# Fitting an antibody to a cofactor biosynthesis protein

How does an antibody cover exposed hydrophobic side chains when they sit among polar groups that are costly to take out of water? That is the problem posed by this site on a dinitrogenase iron-molybdenum cofactor biosynthesis domain-containing protein, where a loop and its neighbouring helices mix leucine, isoleucine and phenylalanine with glutamines and charged residues.

Target sequence: MKVAISSTGEKVTDNVSEVFARCPYFVVAEIENEKIQTTEIIENKIANQLGQAGISAAQLMAEKDVKAVITKNVGPRALDVLNQFQIGVYTGEGGVEKVLQEFIDGKLKRIN

The binder is an antibody Fv, with this starting sequence: VH: EVTLKESGPALVKPTQTLTLTCTFSGFSLSTIGTIDGWIRQPPGKALEWLANIFWLNIKVYNPSLKNRLTISKDTSKNQVVLTMTNMDPVDTATYYCARDDVELHVVWGQGTMVTVSS VL: DIQMTQSPSSLSASVGDRVTITCLASEDINGDLAWYQQKPGKAPKLLIYAADKLQSGVPSRFSGSGSGTDYTLTISSLQPEDFATYYCQQLFKPSQTFGGGTKVEIK

This is the structural model for those sequences.
């Protein structure tokens, strides 16, 4: 399954971003058998969109076939669209690699 | 470059349904991060936003008009379509289509004048 | 819905004048505000996005400022081609409302 993490930077050693829709980067991890298979770094161009970033960012997750999102905060419009695409939303903070492992271990709180 | 062109009837009778088409040149409707929409402007009055459609077909409508509006895409014709039911003389306006693009920002069509009259 | 109160509704000015136009939002829109210029018979043209960012190709005499609910468009030295109607638009909520417009006329 694919999991996206809102990130402050390009590296898995960077932190989970304070925001979902306008975060600088998304780290997308493919997880299979409780192991990280691959990671893709997406520069988030939606961060510069005039408006509607929440709806657009949620659609970007669906376009990338993401099944779960890890972020520190998420706005209500983004959450509504993520729900419509049946994408799970989990809260996490700290290092991207750390929260990804916490997700695999079932330790993150799901908020939808 | 991207161009947008509105097409539809110049004259509509009260109670009829208006169908407007926005045809895109130079862009695909499937481009990630695009929002396409419609705005109208009655003669001498302010702009009024009508509806948006996102590249994955999320649709948003002006709440005061939502029961009268339908927005859709036809990707095979590279078109965005607005349907507005039960037209009234107060709906006489210039209708614009517009695209919000993550790189180009907003691009507007020329507009098309629609008069609603007996 | 977010109401956008734009003022003044019209103003008269001379070439070279400094012009300011204000937009008040009924709630915090977090800087998700655009300014447009519209000339008679033409589509609106984007001037400013994200409250204070100048669109490519727009003259530097145009500037935007503000935060929260209070936003301002400034033209530092009005030119003959700047006589037009100006609109703000909030893009914070999906129901992207416009202000009522400000007509800038020759004095």
């Amino acid at each position: 399954m694919k999991v996206a993490i809102s990130s402050t930077g390009e590296k898995v050693t960077d932190n989970v971003s304070e925001v979902f829709a306008r975060c600088p980067y998304f780290v997308v991890a493919e997880i299979e058998n409780e192991k990280i298979q691959t990671t893709e770094i997406i520069e988030n161009k939606i961060a510069n969109q005039l408006g509607q970033a929440g709806i657009s960012a949620a659609q970007l997750m669906a376009e990338k076939d993401v099944k779960a999102v890890i972020t520190k905060n998420v706005g209500p419009r983004a959450l509504d669209v993520l729900n419509q695409f049946q994408i799970g939303v989990y809260t996490g903070e700290g290092g991207v690699e750390k929260v990804l492992q916490e997700f695999i271990d079932g330790k993150l709180k799901r908020i939808n | 470059e991207v161009t947008l062109k509105e097409s539809g009837p110049a004259l509509v009778k009260p109670t009829q349904t208006l169908t407007l088409t926005c045809t895109f040149s130079g862009f695909s409707l499937s481009t990630i991060g695009t929002i396409d929409g419609w705005i109208r402007q009655p003669p001498g009055k302010a702009l009024e936003w009508l509806a948006n459609i996102f590249w994955l077909n999320i649709k948003v409508y002006n709440p005061s008009l939502k029961n009268r509006l339908t927005i859709s895409k036809d990707t095979s014709k590279n078109q965005v379509v607005l349907t507005m039911t039960n037209m009234d003389p107060v709906d006489t306006a210039t209708y614009y289509c517009a695209r919000d693009d993550v790189e180009l920002h907003v691009v507007w069509g020329q507009g098309t004048m629609v008069t609603v009259s007996s | 819905d977010i109401q956008m109160t734009q003022s003044p509704s019209s103003l008269s000015a001379s070439v070279g004048d400094r012009v300011t136009i204000t937009c008040l939002a009924s709630e915090d829109i977090n800087g998700d505000l655009a300014w447009y210029q519209q000339k008679p018979g033409k589509a609106p043209k984007l001037l400013i996005y994200a409250a204070d960012k100048l669109q490519s190709g727009v003259p530097s005499r145009f500037s935007g400022s503000g935060s929260g609910t209070d936003y301002t468009l400034t033209i530092s030295s009005l030119q003959p081609e700047d006589f037009a109607t100006y609109y703000c638009q909030q893009l914070f909520k999906p129901s992207q409302t416009f202000g009522g417009g400000t007509k800038v006329e020759i004095k």

Residues are numbered sequentially along each chain, not by an antibody convention. Every structure and binding effect described here comes from computation, and none has been measured.

In the starting model, heavy-chain CDR-H2 lies against the target's helical residues I55, S56, Q59, V81 and F85. Both antibody chains gather around the target loop running from Q49 to Q52, while heavy-chain E103 and light-chain D32 form salt bridges with target K45 and R22, respectively. Each design below is compared with the parent sequence, meaning the best one found up to that point.

Design 1. Light-chain F92W/P94T, a pair of substitutions in CDR-L3, is predicted to improve binding. Light-chain F92 only grazes target Q52 and R77, whereas the tryptophan forms a backbone hydrogen bond with R77. At position 94, the proline's packing against those same target residues gives way to a lighter touch from threonine, and light-chain Q96 settles against Q52. Removing a rigid proline may let the loop sit differently, but neither substitution can be credited alone. Both enter the parent sequence.

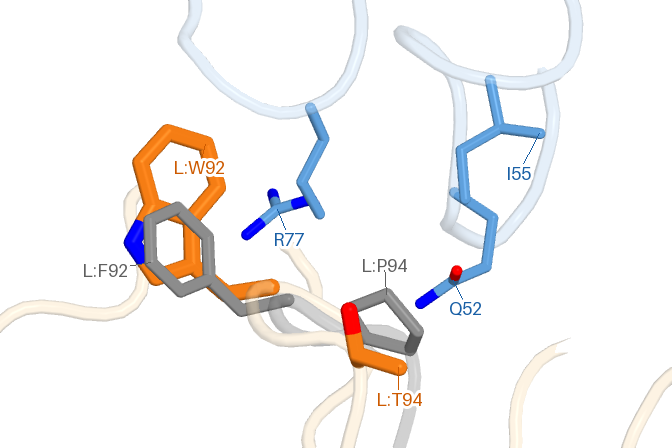
Light-chain F92W/P94T near target Q52, I55 and R77, with old side chains in gray, new ones in orange and target residues in blue. Each close-up shows one of several predicted models, with close polar atoms joined by dashes; only those that persist from model to model count as bonds in the text.

Design 2. Heavy-chain I58F, in CDR-H2, is predicted to impair binding. The isoleucine rests on a largely hydrophobic patch formed by target I55, Q59, V81 and F85. Phenylalanine keeps most of these partners but exchanges F85 for the polar Q84. The ring may be too large to sit well here, and contacts gained elsewhere with target L50 and Q52 do not compensate. I58 stays.

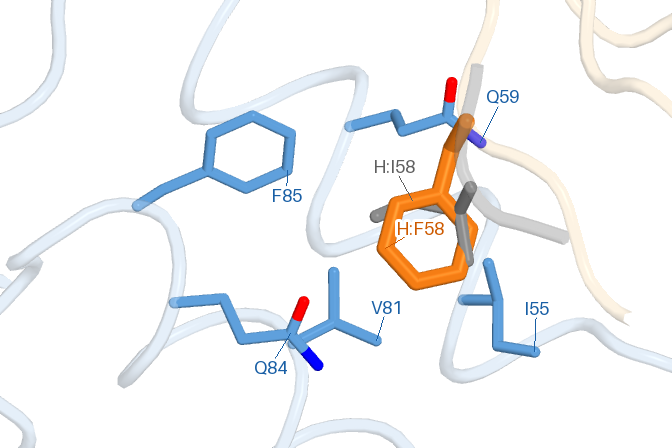
Heavy-chain I58F beside target I55, Q59, V81, Q84 and F85.

Design 3. With light-chain L91W in CDR-L3, the prediction is impaired binding. Leucine lies against target L50 and G51, and tryptophan keeps those contacts while adding packing and backbone hydrogen bonding with Q52. Its neighbours pay for this: heavy-chain H105 and light-chain L46 lose target L50, and light-chain Q96 loses its packing with Q52. The bulky indole probably disturbs the shared fit around the target loop, and the parent sequence keeps its leucine.

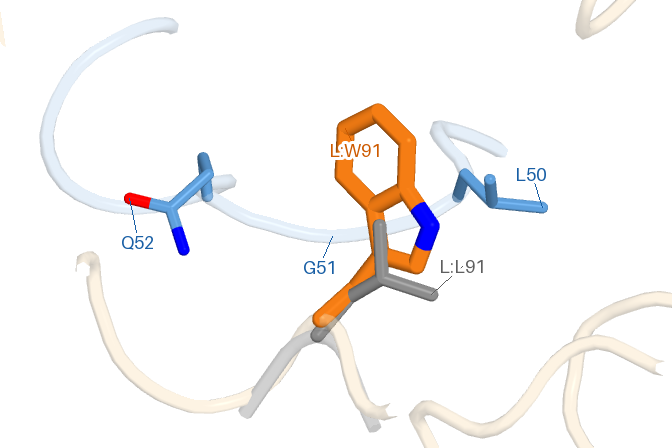
Light-chain L91W with target L50, G51 and Q52.

Design 4. Heavy-chain L56I, in CDR-H2, is predicted to impair binding severely. The leucine makes a backbone hydrogen bond to target Q59 and packs against Q59 and E63. The isoleucine design yields no reliable model of the complex, so its contacts cannot be compared. Branching closer to the backbone might strain this loop, although that is conjecture. The substitution is dropped.

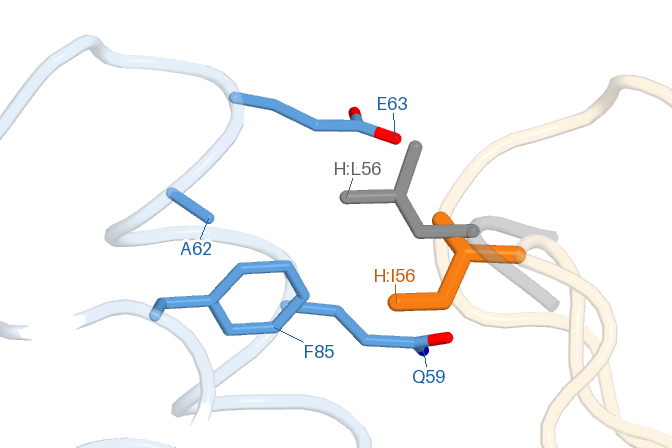
Heavy-chain L56I shown with target Q59, A62, E63 and F85.

Design 5. Improved binding is predicted for heavy-chain I32T, in CDR-H1. Isoleucine offers target E63 only a hydrocarbon surface. Threonine preserves the packing and adds a hydrogen bond, plausibly because its hydroxyl suits the glutamate's carboxylate. A hydrogen bond also appears between heavy-chain N52 and target Q52. T32 joins the parent sequence.

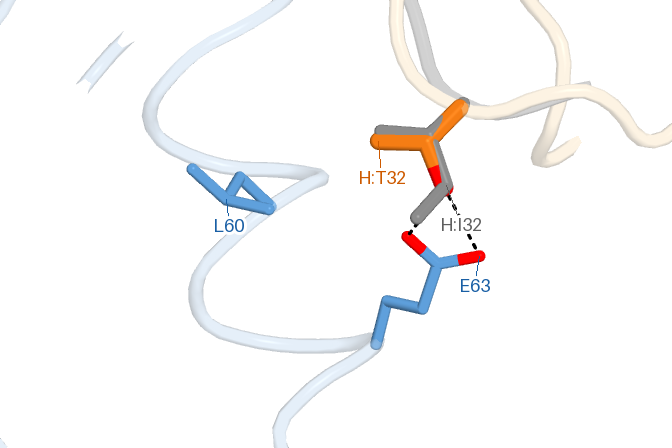
Heavy-chain I32T next to target L60 and E63.

Design 6. Heavy-chain F54V, in CDR-H2, is predicted to impair binding by a wide margin. The phenylalanine ring spans target Q52, I55 and Q59, connecting the loop and helix portions of the site. Valine still meets I55 and Q59 but no longer reaches Q52. Although heavy-chain I35 picks up contact with that glutamine, the broad aromatic surface seems hard to replace. F54 is retained.

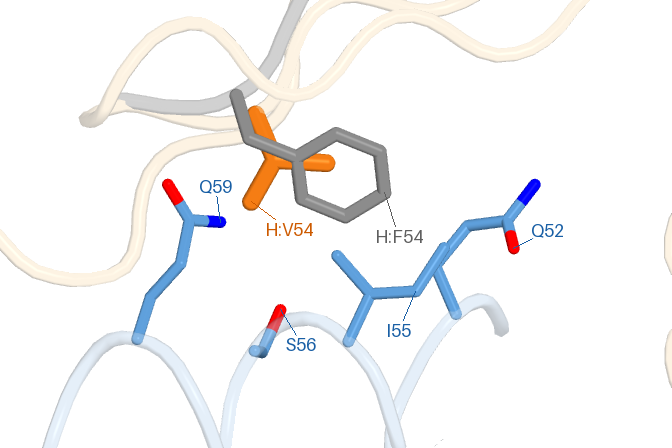
Heavy-chain F54V among target Q52, I55, S56 and Q59.

Design 7. For light-chain Q96I, in CDR-L3, binding is predicted to improve. In the current parent sequence, the glutamine both touches and hydrogen-bonds to target Q52, while isoleucine supplies packing alone. Backbone hydrogen bonds appear between heavy-chain G33 and target Q49 and between light-chain T94 and target Q52, though light-chain W92 loses its bond to target R77. A nonpolar neighbour may suit Q52 as long as other groups satisfy its amide. I96 is carried forward.

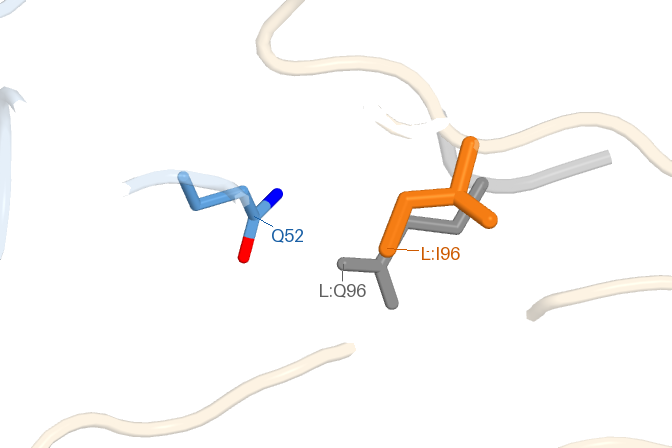
Light-chain Q96I alongside target Q52.

Design 8. Heavy-chain I58V is predicted to leave binding essentially unchanged. Valine is a carbon shorter than isoleucine, yet it reaches the same target residues: I55, Q59, V81 and F85. Taken with I58F, this suggests that the patch accepts a small trim more readily than an aromatic ring. With no clear gain, the parent sequence stands.

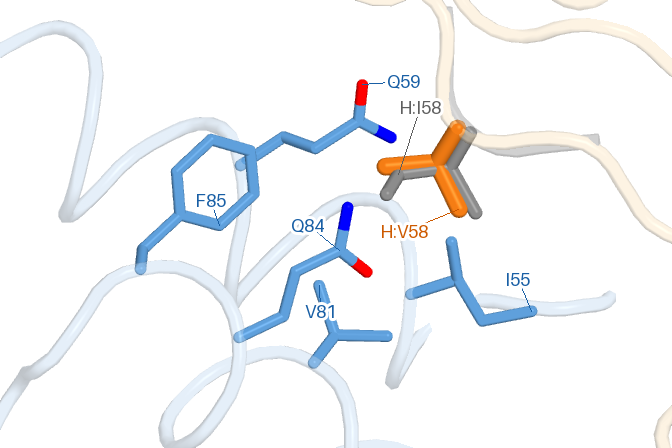
Heavy-chain I58V with target I55, Q59, V81, Q84 and F85.

Design 9. Heavy-chain L29I, in CDR-H1, makes little difference to predicted binding. Neither side chain has a persistent contact with the target, which may explain why the same exchange that is so costly at heavy-chain position 56 passes quietly here. L29 remains.

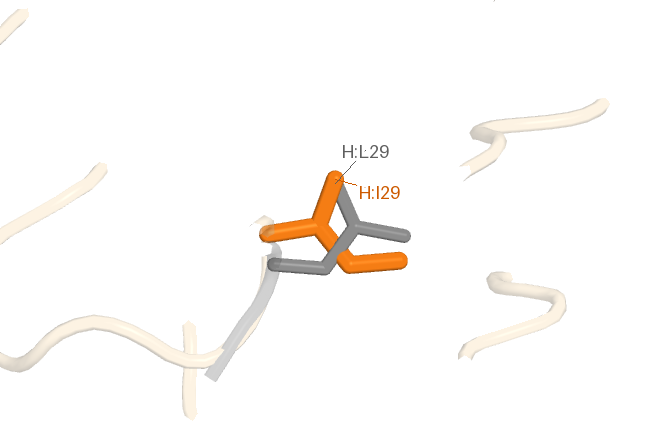
Heavy-chain L29I, with no target residue close enough to draw.

Design 10. Predicted binding holds about level with heavy-chain S30T. Threonine adds a methyl group while preserving the hydroxyl, and like the serine it makes no lasting contact with the target. This CDR-H1 substitution is not adopted.

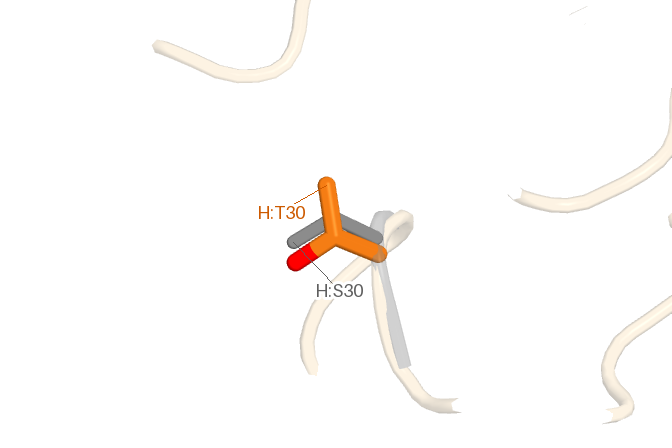
Heavy-chain S30T, too far from the target for any of its residues to appear.

Design 11. Light-chain L91K is predicted to impair binding sharply. Lysine still touches target L50 but gives up the leucine's contact with G51, and the hydrogen bond from heavy-chain G33 to target Q49 disappears. Placing a charge beside a hydrophobic side chain, with no salt bridge in return, is probably expensive. Together with L91W, this points to a need for a nonpolar residue of moderate size. Leucine stays.

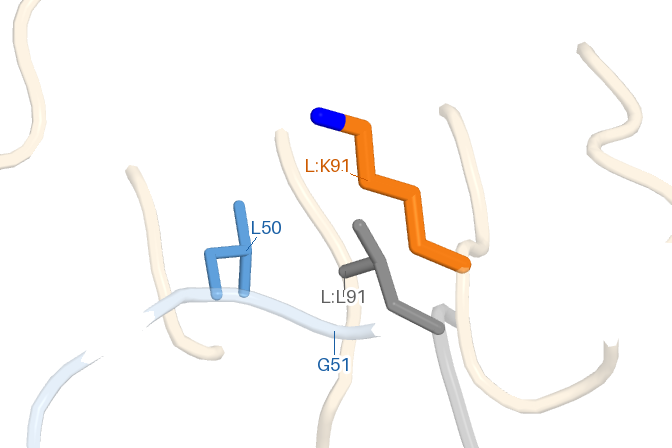
Light-chain L91K beside target L50 and G51.

Design 12. Light-chain A34W, in CDR-L1, greatly impairs predicted binding. Alanine just brushes target L50, whereas tryptophan packs against it, so the contacts alone do not explain the loss. This position usually lies near the junction of the heavy and light domains, where a large ring could cause crowding. The parent sequence keeps A34.

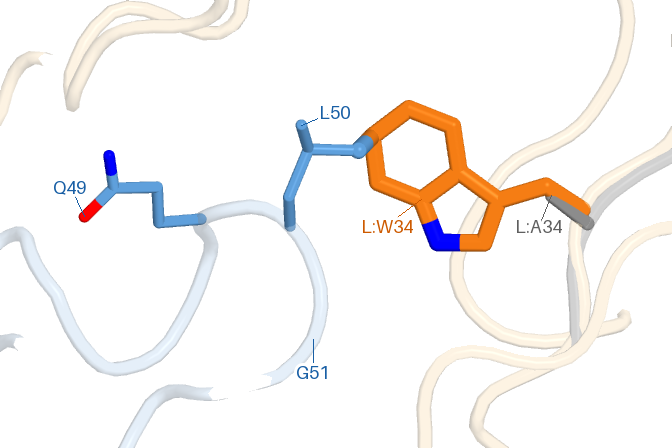
Light-chain A34W near target Q49, L50 and G51.

Design 13. Combining substitutions on both chains, heavy-chain L56N/light-chain K93W is predicted to impair binding strongly. Asparagine still touches target Q59 but loses the leucine's backbone hydrogen bond and its packing with E63 and F85. Light-chain K93 only skims target Q52, and tryptophan finds no stable partner there. Other contacts shift too, with heavy-chain T32 no longer packing against target E63 and heavy-chain F54 trading target Q59 for S56. Losing the leucine is a plausible cause, but the two effects cannot be separated. Neither substitution is kept.

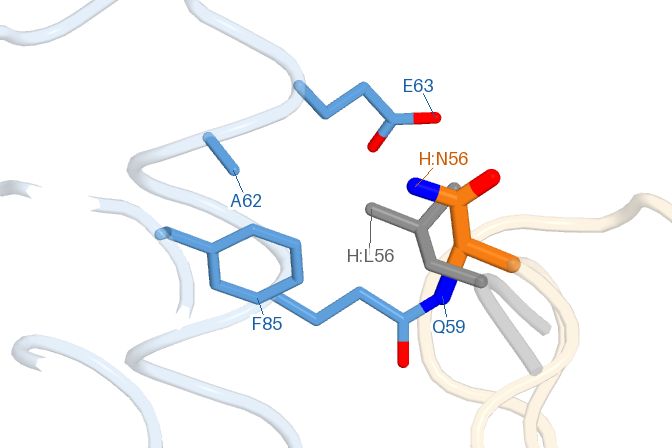
Heavy-chain L56N with target Q59, A62, E63 and F85.

Design 14. Heavy-chain L56F is predicted to impair binding. Phenylalanine preserves the leucine's contacts and adds target A62, while heavy-chain W55 gains packing with target L60 and E63. In CDR-H1, however, T32 stops packing against target E63 and G33 loses its bond to target Q49. The larger ring may seat one loop at another's expense. Leucine outperforms every replacement tried here and remains in place.

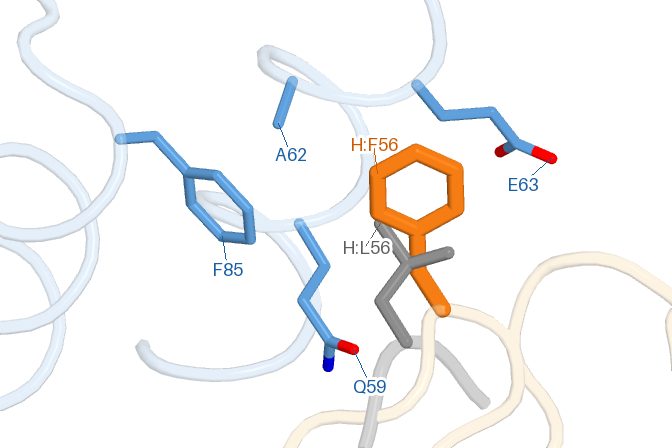
Heavy-chain L56F next to target Q59, A62, E63 and F85.

Design 15. Heavy-chain V60N/light-chain K93S is predicted to have little net effect on binding. At heavy-chain position 60, in CDR-H2, both residues make only glancing contact with target Q52 and I55. The light-chain serine gains a backbone hydrogen bond to Q52, which the lysine scarcely reaches. Packing is added around target K45, L50 and Q52, but heavy-chain G33 and N52 lose their hydrogen bonds and light-chain L91 loses target G51. These changes may roughly cancel, and the parent sequence is unchanged.

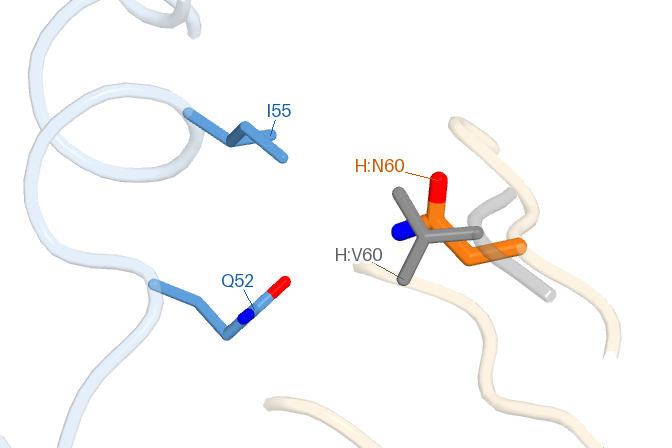
Heavy-chain V60N near target Q52 and I55.

The best sequence overall is design 7, which carries heavy-chain I32T and light-chain F92W/P94T/Q96I. It is predicted to bind far better than the starting antibody, and its interface is modelled with confidence.

Final sequence: VH: EVTLKESGPALVKPTQTLTLTCTFSGFSLSTTGTIDGWIRQPPGKALEWLANIFWLNIKVYNPSLKNRLTISKDTSKNQVVLTMTNMDPVDTATYYCARDDVELHVVWGQGTMVTVSS VL: DIQMTQSPSSLSASVGDRVTITCLASEDINGDLAWYQQKPGKAPKLLIYAADKLQSGVPSRFSGSGSGTDYTLTISSLQPEDFATYYCQQLWKTSITFGGGTKVEIK

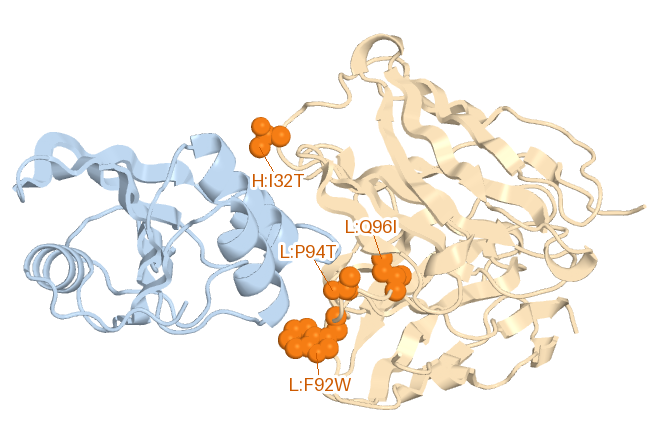
The whole final complex, with the target in pale blue, the binder in pale orange and side chains that differ from the start as orange spheres.

On the target's helical surface, the predictions favor closely fitted hydrophobic side chains from the heavy chain: phenylalanine at 54 to span target Q52, I55 and Q59, leucine at 56, and isoleucine or valine at 58 against target V81 and F85. Beside target E63 they prefer a hydrogen-bond donor, heavy-chain T32, to isoleucine. The best model also retains the salt bridges from heavy-chain E103 and light-chain D32, although no substitution tests them.

Around the target loop, the predictions favor medium-sized aliphatic residues, with light-chain L91 against target L50 and G51 and light-chain I96 against target Q52. Polar partners complete that fit: heavy-chain N52 and light-chain T94 hydrogen-bond to target Q52, and heavy-chain G33 to target Q49. The changes to avoid are large rings at light-chain 34 and 91 or heavy-chain 56 and 58, a positive charge at light-chain 91, a small side chain at heavy-chain 54, and altered branching at heavy-chain 56. At this site, an added contact seems to help only when the surrounding loops can accommodate it.